Shaping a nanobody to a Streptomyces DUF6415 protein

A cysteine at the very end of the chain is the landmark of this site. It sits on a loop beside helices bearing acidic, basic and hydrophobic side chains. The target is a DUF6415 family natural product biosynthesis protein from Streptomyces, possibly one domain of it, and the binder is a nanobody. All structures and changes in binding described here are computed, not measured.

Target: MDWKQVYRSLDRLLGEDDHPQPTHIDHDAAEELAQRFRGAVMQLVHRGLRDDADRDPEAARLIALARELRDEELPSGAQQALGLLRRLGAVTVELVDRLESMGIIEGVSKC

Starting nanobody: QVQLVESGGGLVQPGRSLRLSCAASGYTIRYRRLAWYRQAPGKQRELVASITILGDTDYADSVKGRFTISRDNGKNTVYLQMNSLKPEDTAVYYCNVRSTNYWGQGTQVTVSS

In silico complex, binder last:
């Protein structure tokens, strides 16, 4: 898996430390990011479930949240769309961290 | 190598404030959920505060309204502002990157009159 695109996509949503978070996103860009996060997070869910990751309470929580957020329709308003995208991106990278700590995936912690 | 270094602990009187810092190296905190734990003598380590990637915070009931966790990703550092300290806050405080085995060495906080 190539996780660099996921982290770069999340960076676009978080902004720089000494700058405010972005307050606007073009609809086509929002759709692209949503599809990227949804694809990545569901890859992680399937990888985790293959190895029984849901026996771990935190992984189970993240998997459930990932499914819920993946199924949410992208809001038409820019602020609401950014909110969903940020939550999708966050659950994606949290699931990466959890699965790596469990030995299910590798090579990501240094991003 | 990954290193977490806590600082800012000390001996203070009840009602005073302290600010703890945890500087990370070899590991970026930007994409990680962070937490502060504490361990008093004879007790199990307990979660004090956590902060998500998006800045959402959560606190143990015993510290709500008095403690504030924050992060500065540019300095790769997480903070715990501790106000209105009580003797029961006496403990070694540890920072942790959630979901990993990365822990700091701890910093002692002693609240005594």

Numbering is sequential along each chain and follows no antibody scheme. Initially, the binder's CDR1 loop meets target Asp11, Asp97 and Cys111, while CDR2 rests against the helix from Arg86 to Glu94. Each trial swaps binder residues in the parent sequence, the best design so far.

Trial 1 swaps Tyr27 to Met in CDR1 and Gly55 to Arg in CDR2, and scores far above the start. Met27 packs against target Ser109, which the tyrosine only grazed. Arg55 forms a salt bridge with target Asp17, where glycine had no steady partner. Either could explain the gain, and both enter the parent sequence.

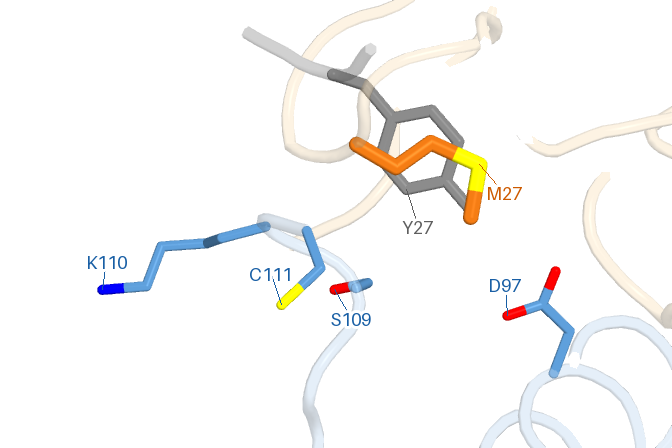
Tyr27 to Met near target Ser109, Lys110 and Cys111, with the old side chain gray, the new one orange and target residues blue. Throughout, dashed lines are the polar contacts of just the one model drawn; the text follows the consensus of the predictions, so the two can differ.

Trial 2, Tyr31 to Phe in CDR1 and Val97 to Tyr in CDR3, is predicted to impair binding. Phe31 still lies against target Tyr7, Leu10, Asp11 and Leu14 but, lacking a hydroxyl, cannot hydrogen-bond to Asp11. It also leaves Cys111, and the pose shifts. Binder Tyr97 finds no steady partner, where valine brushed target Asp97.

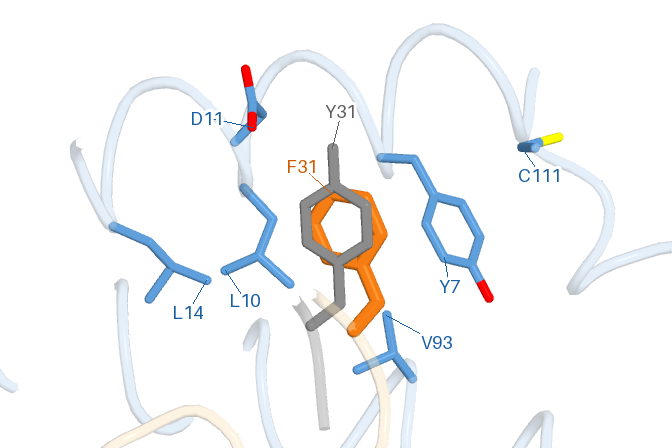
Tyr31 to Phe among target Tyr7, Leu10, Asp11 and Leu14.

With Gly26 to Ala and Thr28 to Ile in CDR1, trial 3 scores far below the parent sequence. No reliable pose emerges. Gly26 had made a backbone hydrogen bond with target Lys110, and Thr28 had rested on Cys111. The added bulk may disturb this loop, though neither swap is tested alone.

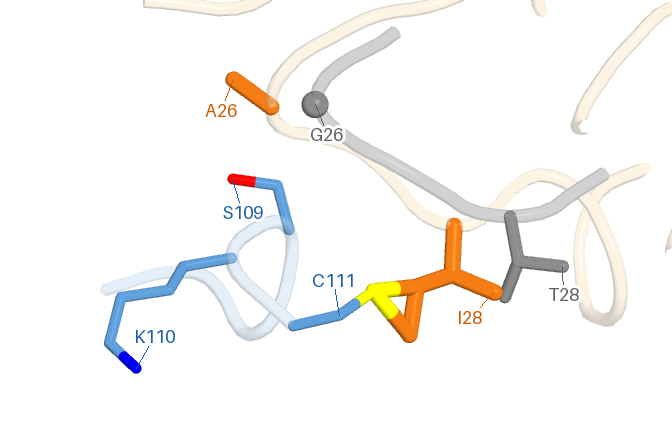
Gly26 to Ala and Thr28 to Ile beside target Ser109, Lys110 and Cys111.

Trial 4 combines Leu54 to Asp and Arg55 to Gly in CDR2 with Ser99 to Asn and Asn101 to Asp in CDR3. Predicted binding is greatly impaired, and the pose is uncertain. Glycine cannot keep the salt bridge to target Asp17. The other swaps disturb Leu54's packing on target Gln21 and Arg86, Ser99's hydrogen bonds to Glu58 and Arg61, or Asn101's bond to Arg98, so the cause is unresolved.

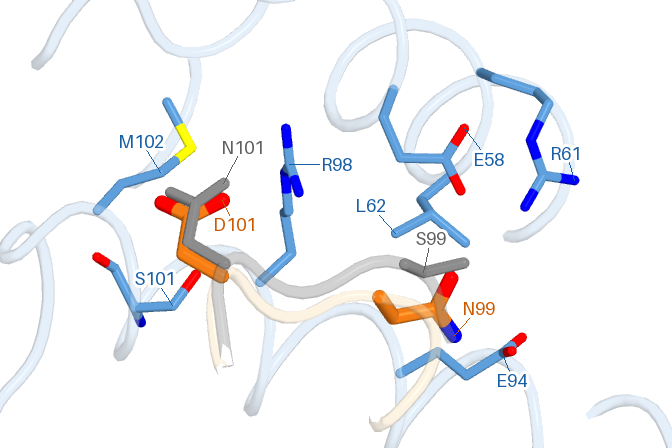
Ser99 to Asn and Asn101 to Asp, overlaid on the parent pose near target Glu58, Arg61 and Arg98.

In trial 5, Arg32 to Lys in CDR1 and Asn101 to His in CDR3 score below the parent sequence. Lysine keeps the salt bridge with target Asp97 but loses hydrogen bonds to Tyr7 and the Cys111 backbone. Arginine's branched tip can serve several partners at once, which may matter here. His101 also gives up asparagine's bonds to target Arg98 and Ser101.

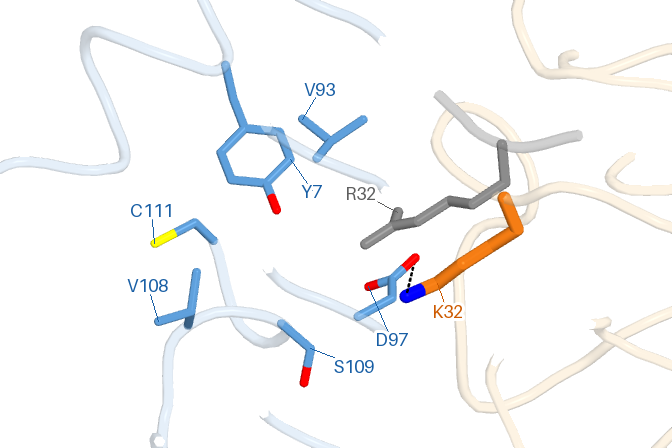
Arg32 to Lys among target Tyr7, Asp97 and Cys111.

Trial 6 pairs Tyr31 to Phe with Thr100 to Ser in CDR3, and is predicted to impair binding sharply. The hydrogen bond to target Asp11 again disappears as the pose shifts, and serine only skims target Asp97, where threonine packed. Both phenylalanine variants also lose binder Arg32's bond to target Cys111, suggesting that the tyrosine helps hold its neighbor in place.

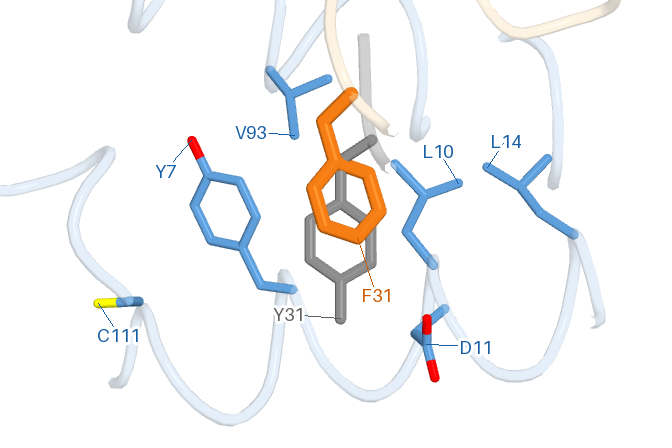
Tyr31 to Phe beside target Tyr7, Asp11 and Cys111.

Leu54 to Asp and Asn101 to Asp make up trial 7, which scores far below the parent sequence. Asp54 still touches target Arg86 but loses Gln21 and forms no salt bridge. Asp101 does form one, with target Arg98. A new charge pair evidently guarantees little, perhaps because stripping water from a carboxylate is costly.

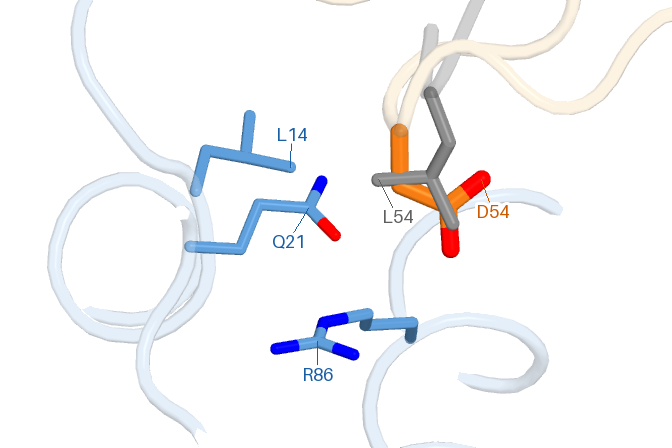
Leu54 to Asp near target Leu14, Gln21 and Arg86.

Trial 8 swaps Arg30 to Tyr and Tyr31 to Leu in CDR1, and predicted binding is severely impaired. The binder cannot be placed with confidence. Arg30 had formed a salt bridge with target Asp11, packed on Leu14 and hydrogen-bonded to the Gly15 backbone. Removing both the arginine's charge and the neighboring hydroxyl probably leaves Asp11 poorly satisfied.

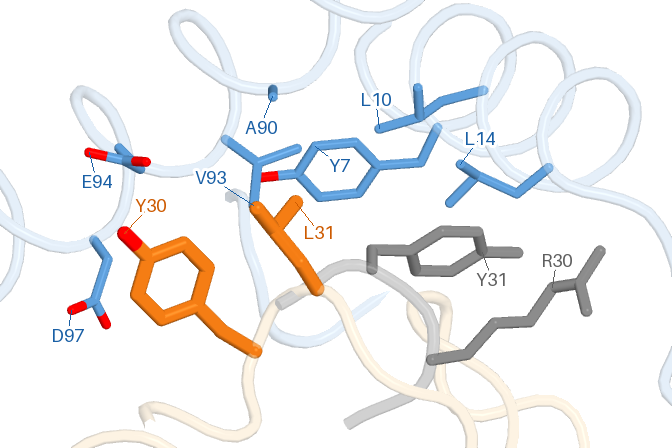
Arg30 to Tyr and Tyr31 to Leu, with target Tyr7, Leu10 and Leu14.

Trial 9, Tyr31 to Lys and Leu54 to Gln, also scores far below the parent sequence. It yields no dependable pose. Lysine could in principle pair with target Asp11, but it lacks the ring that covered Tyr7, Leu10 and Leu14. Glutamine meanwhile puts a polar group where leucine lay against target Arg86.

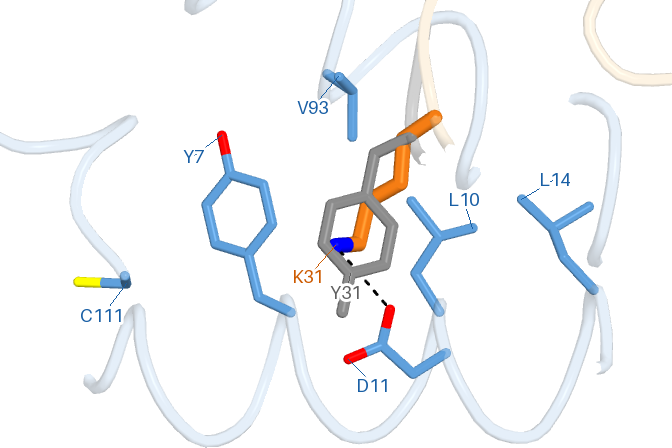
Tyr31 to Lys among target Tyr7, Leu10, Asp11 and Leu14.

Thr28 to Val and Ser99 to Asn, in trial 10, are predicted to improve binding. Valine packs on target Cys111 as threonine did, so the hydroxyl seems dispensable. Asn99 trades serine's hydrogen bonds with target Glu58 and Arg61 for one with Glu94, and packs on Arg98. Binder Gly26 and Arg32 lose their bonds to target Lys110 and Tyr7, which therefore appear optional. Both swaps are carried forward.

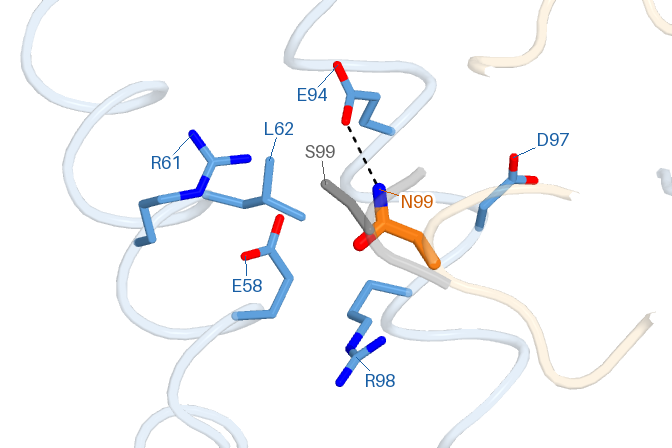
Ser99 to Asn among target Glu58, Arg61, Glu94 and Arg98.

Trial 11 makes Val28 to Ile, Tyr31 to Gln, Arg33 to Leu and Asn99 to Lys, and scores far below the new parent sequence. No pose is trustworthy. The tyrosine ring is gone, as are Arg33's salt bridge and Asn99's hydrogen bond to target Glu94. Losing the ring fits earlier results, but four simultaneous swaps cannot be disentangled.

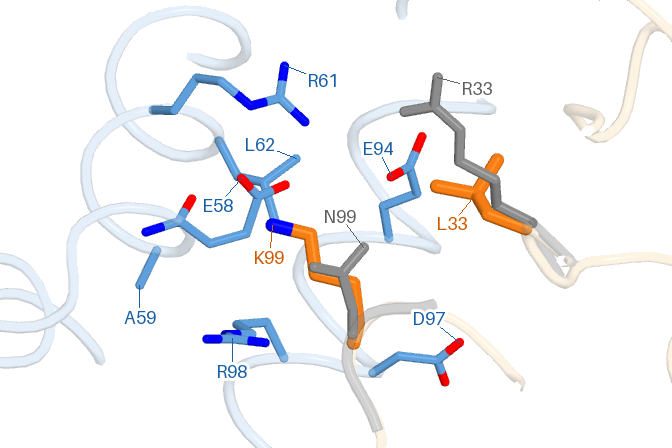
Arg33 to Leu and Asn99 to Lys, overlaid on the parent pose near target Glu58, Arg61 and Glu94.

For trial 12, Arg32 to Lys and Asn99 to Gly, the prediction is greatly impaired binding. Lysine again holds target Asp97 while missing the Cys111 backbone. Glycine retains only a backbone bond to target Arg98, with no side chain to reach Glu94.

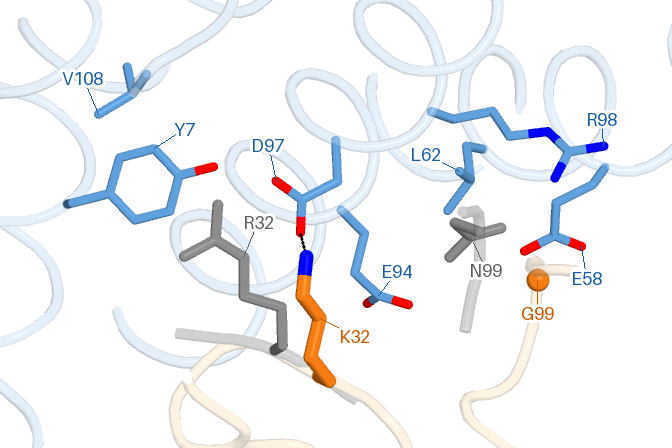
Arg32 to Lys and Asn99 to Gly, with target Glu94, Asp97 and Arg98.

Trial 13 introduces Met27 to Arg, Val28 to Lys, Arg33 to Pro and Thr100 to Gln, and scores above the parent sequence. Methionine had by now only grazed target Ser109, whereas Arg27 forms a salt bridge with Glu100 and packs on Cys111. Lys28 keeps valine's contact with that cysteine and adds a backbone hydrogen bond to it. Pro33 packs on target Glu94, giving up a salt bridge but removing a positive charge near target Arg61. Gln100 makes lighter contact with target Asp97 than threonine did. All four are kept, with no single swap shown to be responsible.

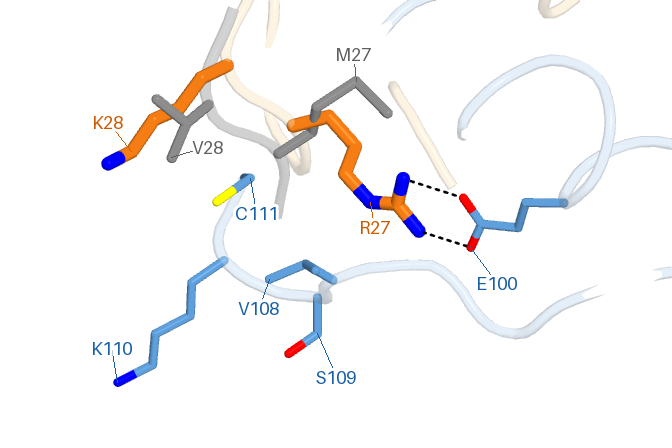
Met27 to Arg and Val28 to Lys beside target Glu100 and Cys111.

Arg27 to Tyr, Lys28 to Asn, Arg30 to Tyr and Leu54 to Ile together put trial 14 far below the parent sequence. The salt bridges to target Glu100 and Asp11 vanish, and positions 27 and 28 release Cys111. Ile54 matches leucine's packing on target Arg86, Arg87 and Ala90, so the CDR1 losses are the likelier cause.

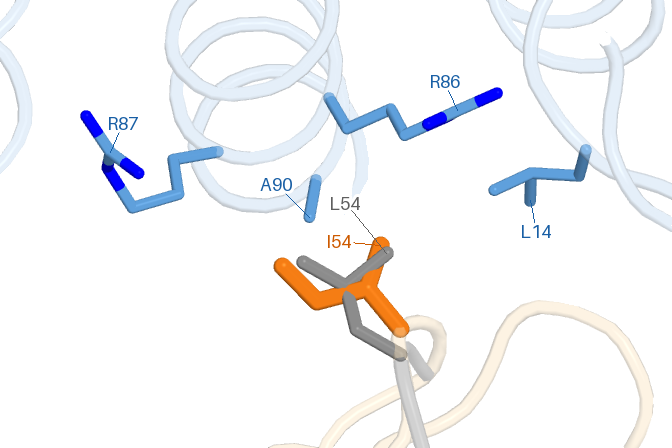
Leu54 to Ile against target Arg86, Arg87 and Ala90.

Trial 15, Tyr31 to Ser and Pro33 to Leu, is predicted to impair binding heavily. The pose becomes unreliable. Serine has a hydroxyl but is probably too short to replace tyrosine against target Tyr7, Leu10 and Asp11. Leucine's effect at proline's contact with target Glu94 remains unknown.

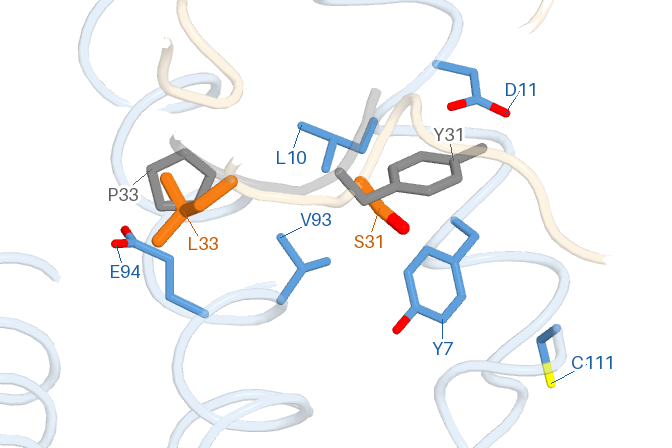
Tyr31 to Ser and Pro33 to Leu near target Tyr7, Asp11 and Glu94.

With Gly26 to Leu and Pro33 to Val, trial 16 scores about level with the parent sequence. Neither residue at position 26 makes steady contact, and valine packs on target Glu94 as proline does. Glycine and proline thus seem replaceable in this background, but the parent sequence stays.

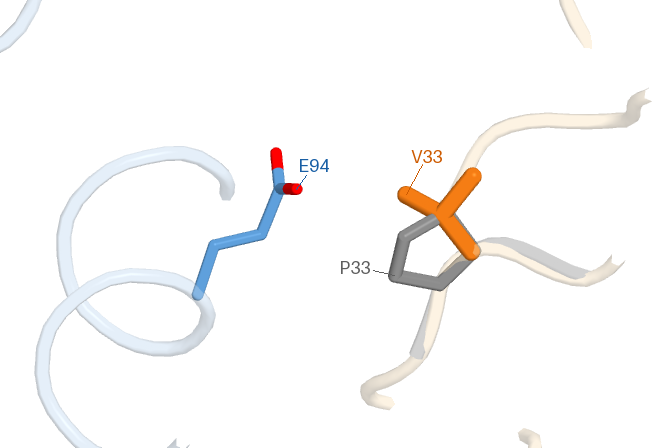
Pro33 to Val against target Glu94.

The best design comes from trial 13. It carries Arg27, Lys28, Pro33, Arg55, Asn99 and Gln100, scores far above the start, and has a confidently predicted interface.

Final nanobody: QVQLVESGGGLVQPGRSLRLSCAASGRKIRYRPLAWYRQAPGKQRELVASITILRDTDYADSVKGRFTISRDNGKNTVYLQMNSLKPEDTAVYYCNVRNQNYWGQGTQVTVSS

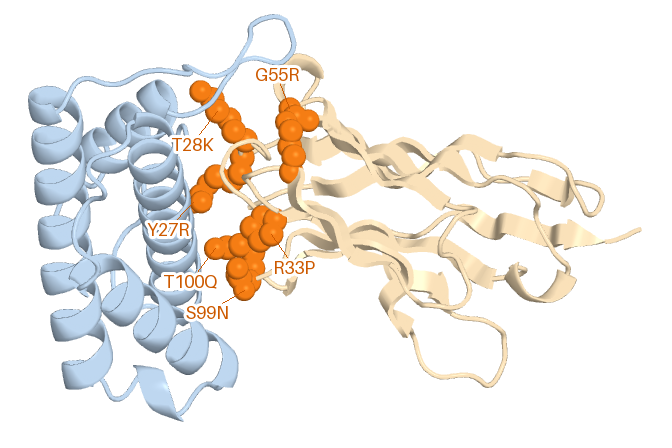
The final complex, with the target pale blue, the binder pale orange and side chains that differ from the start as orange spheres.

The predictions favor a binder that meets this target's acidic residues with arginines: position 27 for Glu100, 30 for Asp11, 32 for Asp97 and the Cys111 backbone, and 55 for Asp17. They favor tyrosine at 31, offering both a ring for packing and a hydroxyl for Asp11. Binder position 28 should stay against target Cys111, and hydrophobic residues at 53 and 54 suit the helix around Ala90. Proline or valine fits at 33, and asparagine at 99. Although these swaps were never isolated, the predictions advise against replacing Tyr31, changing Arg30 to Tyr or Arg32 to Lys, and placing aspartate or glutamine at 54.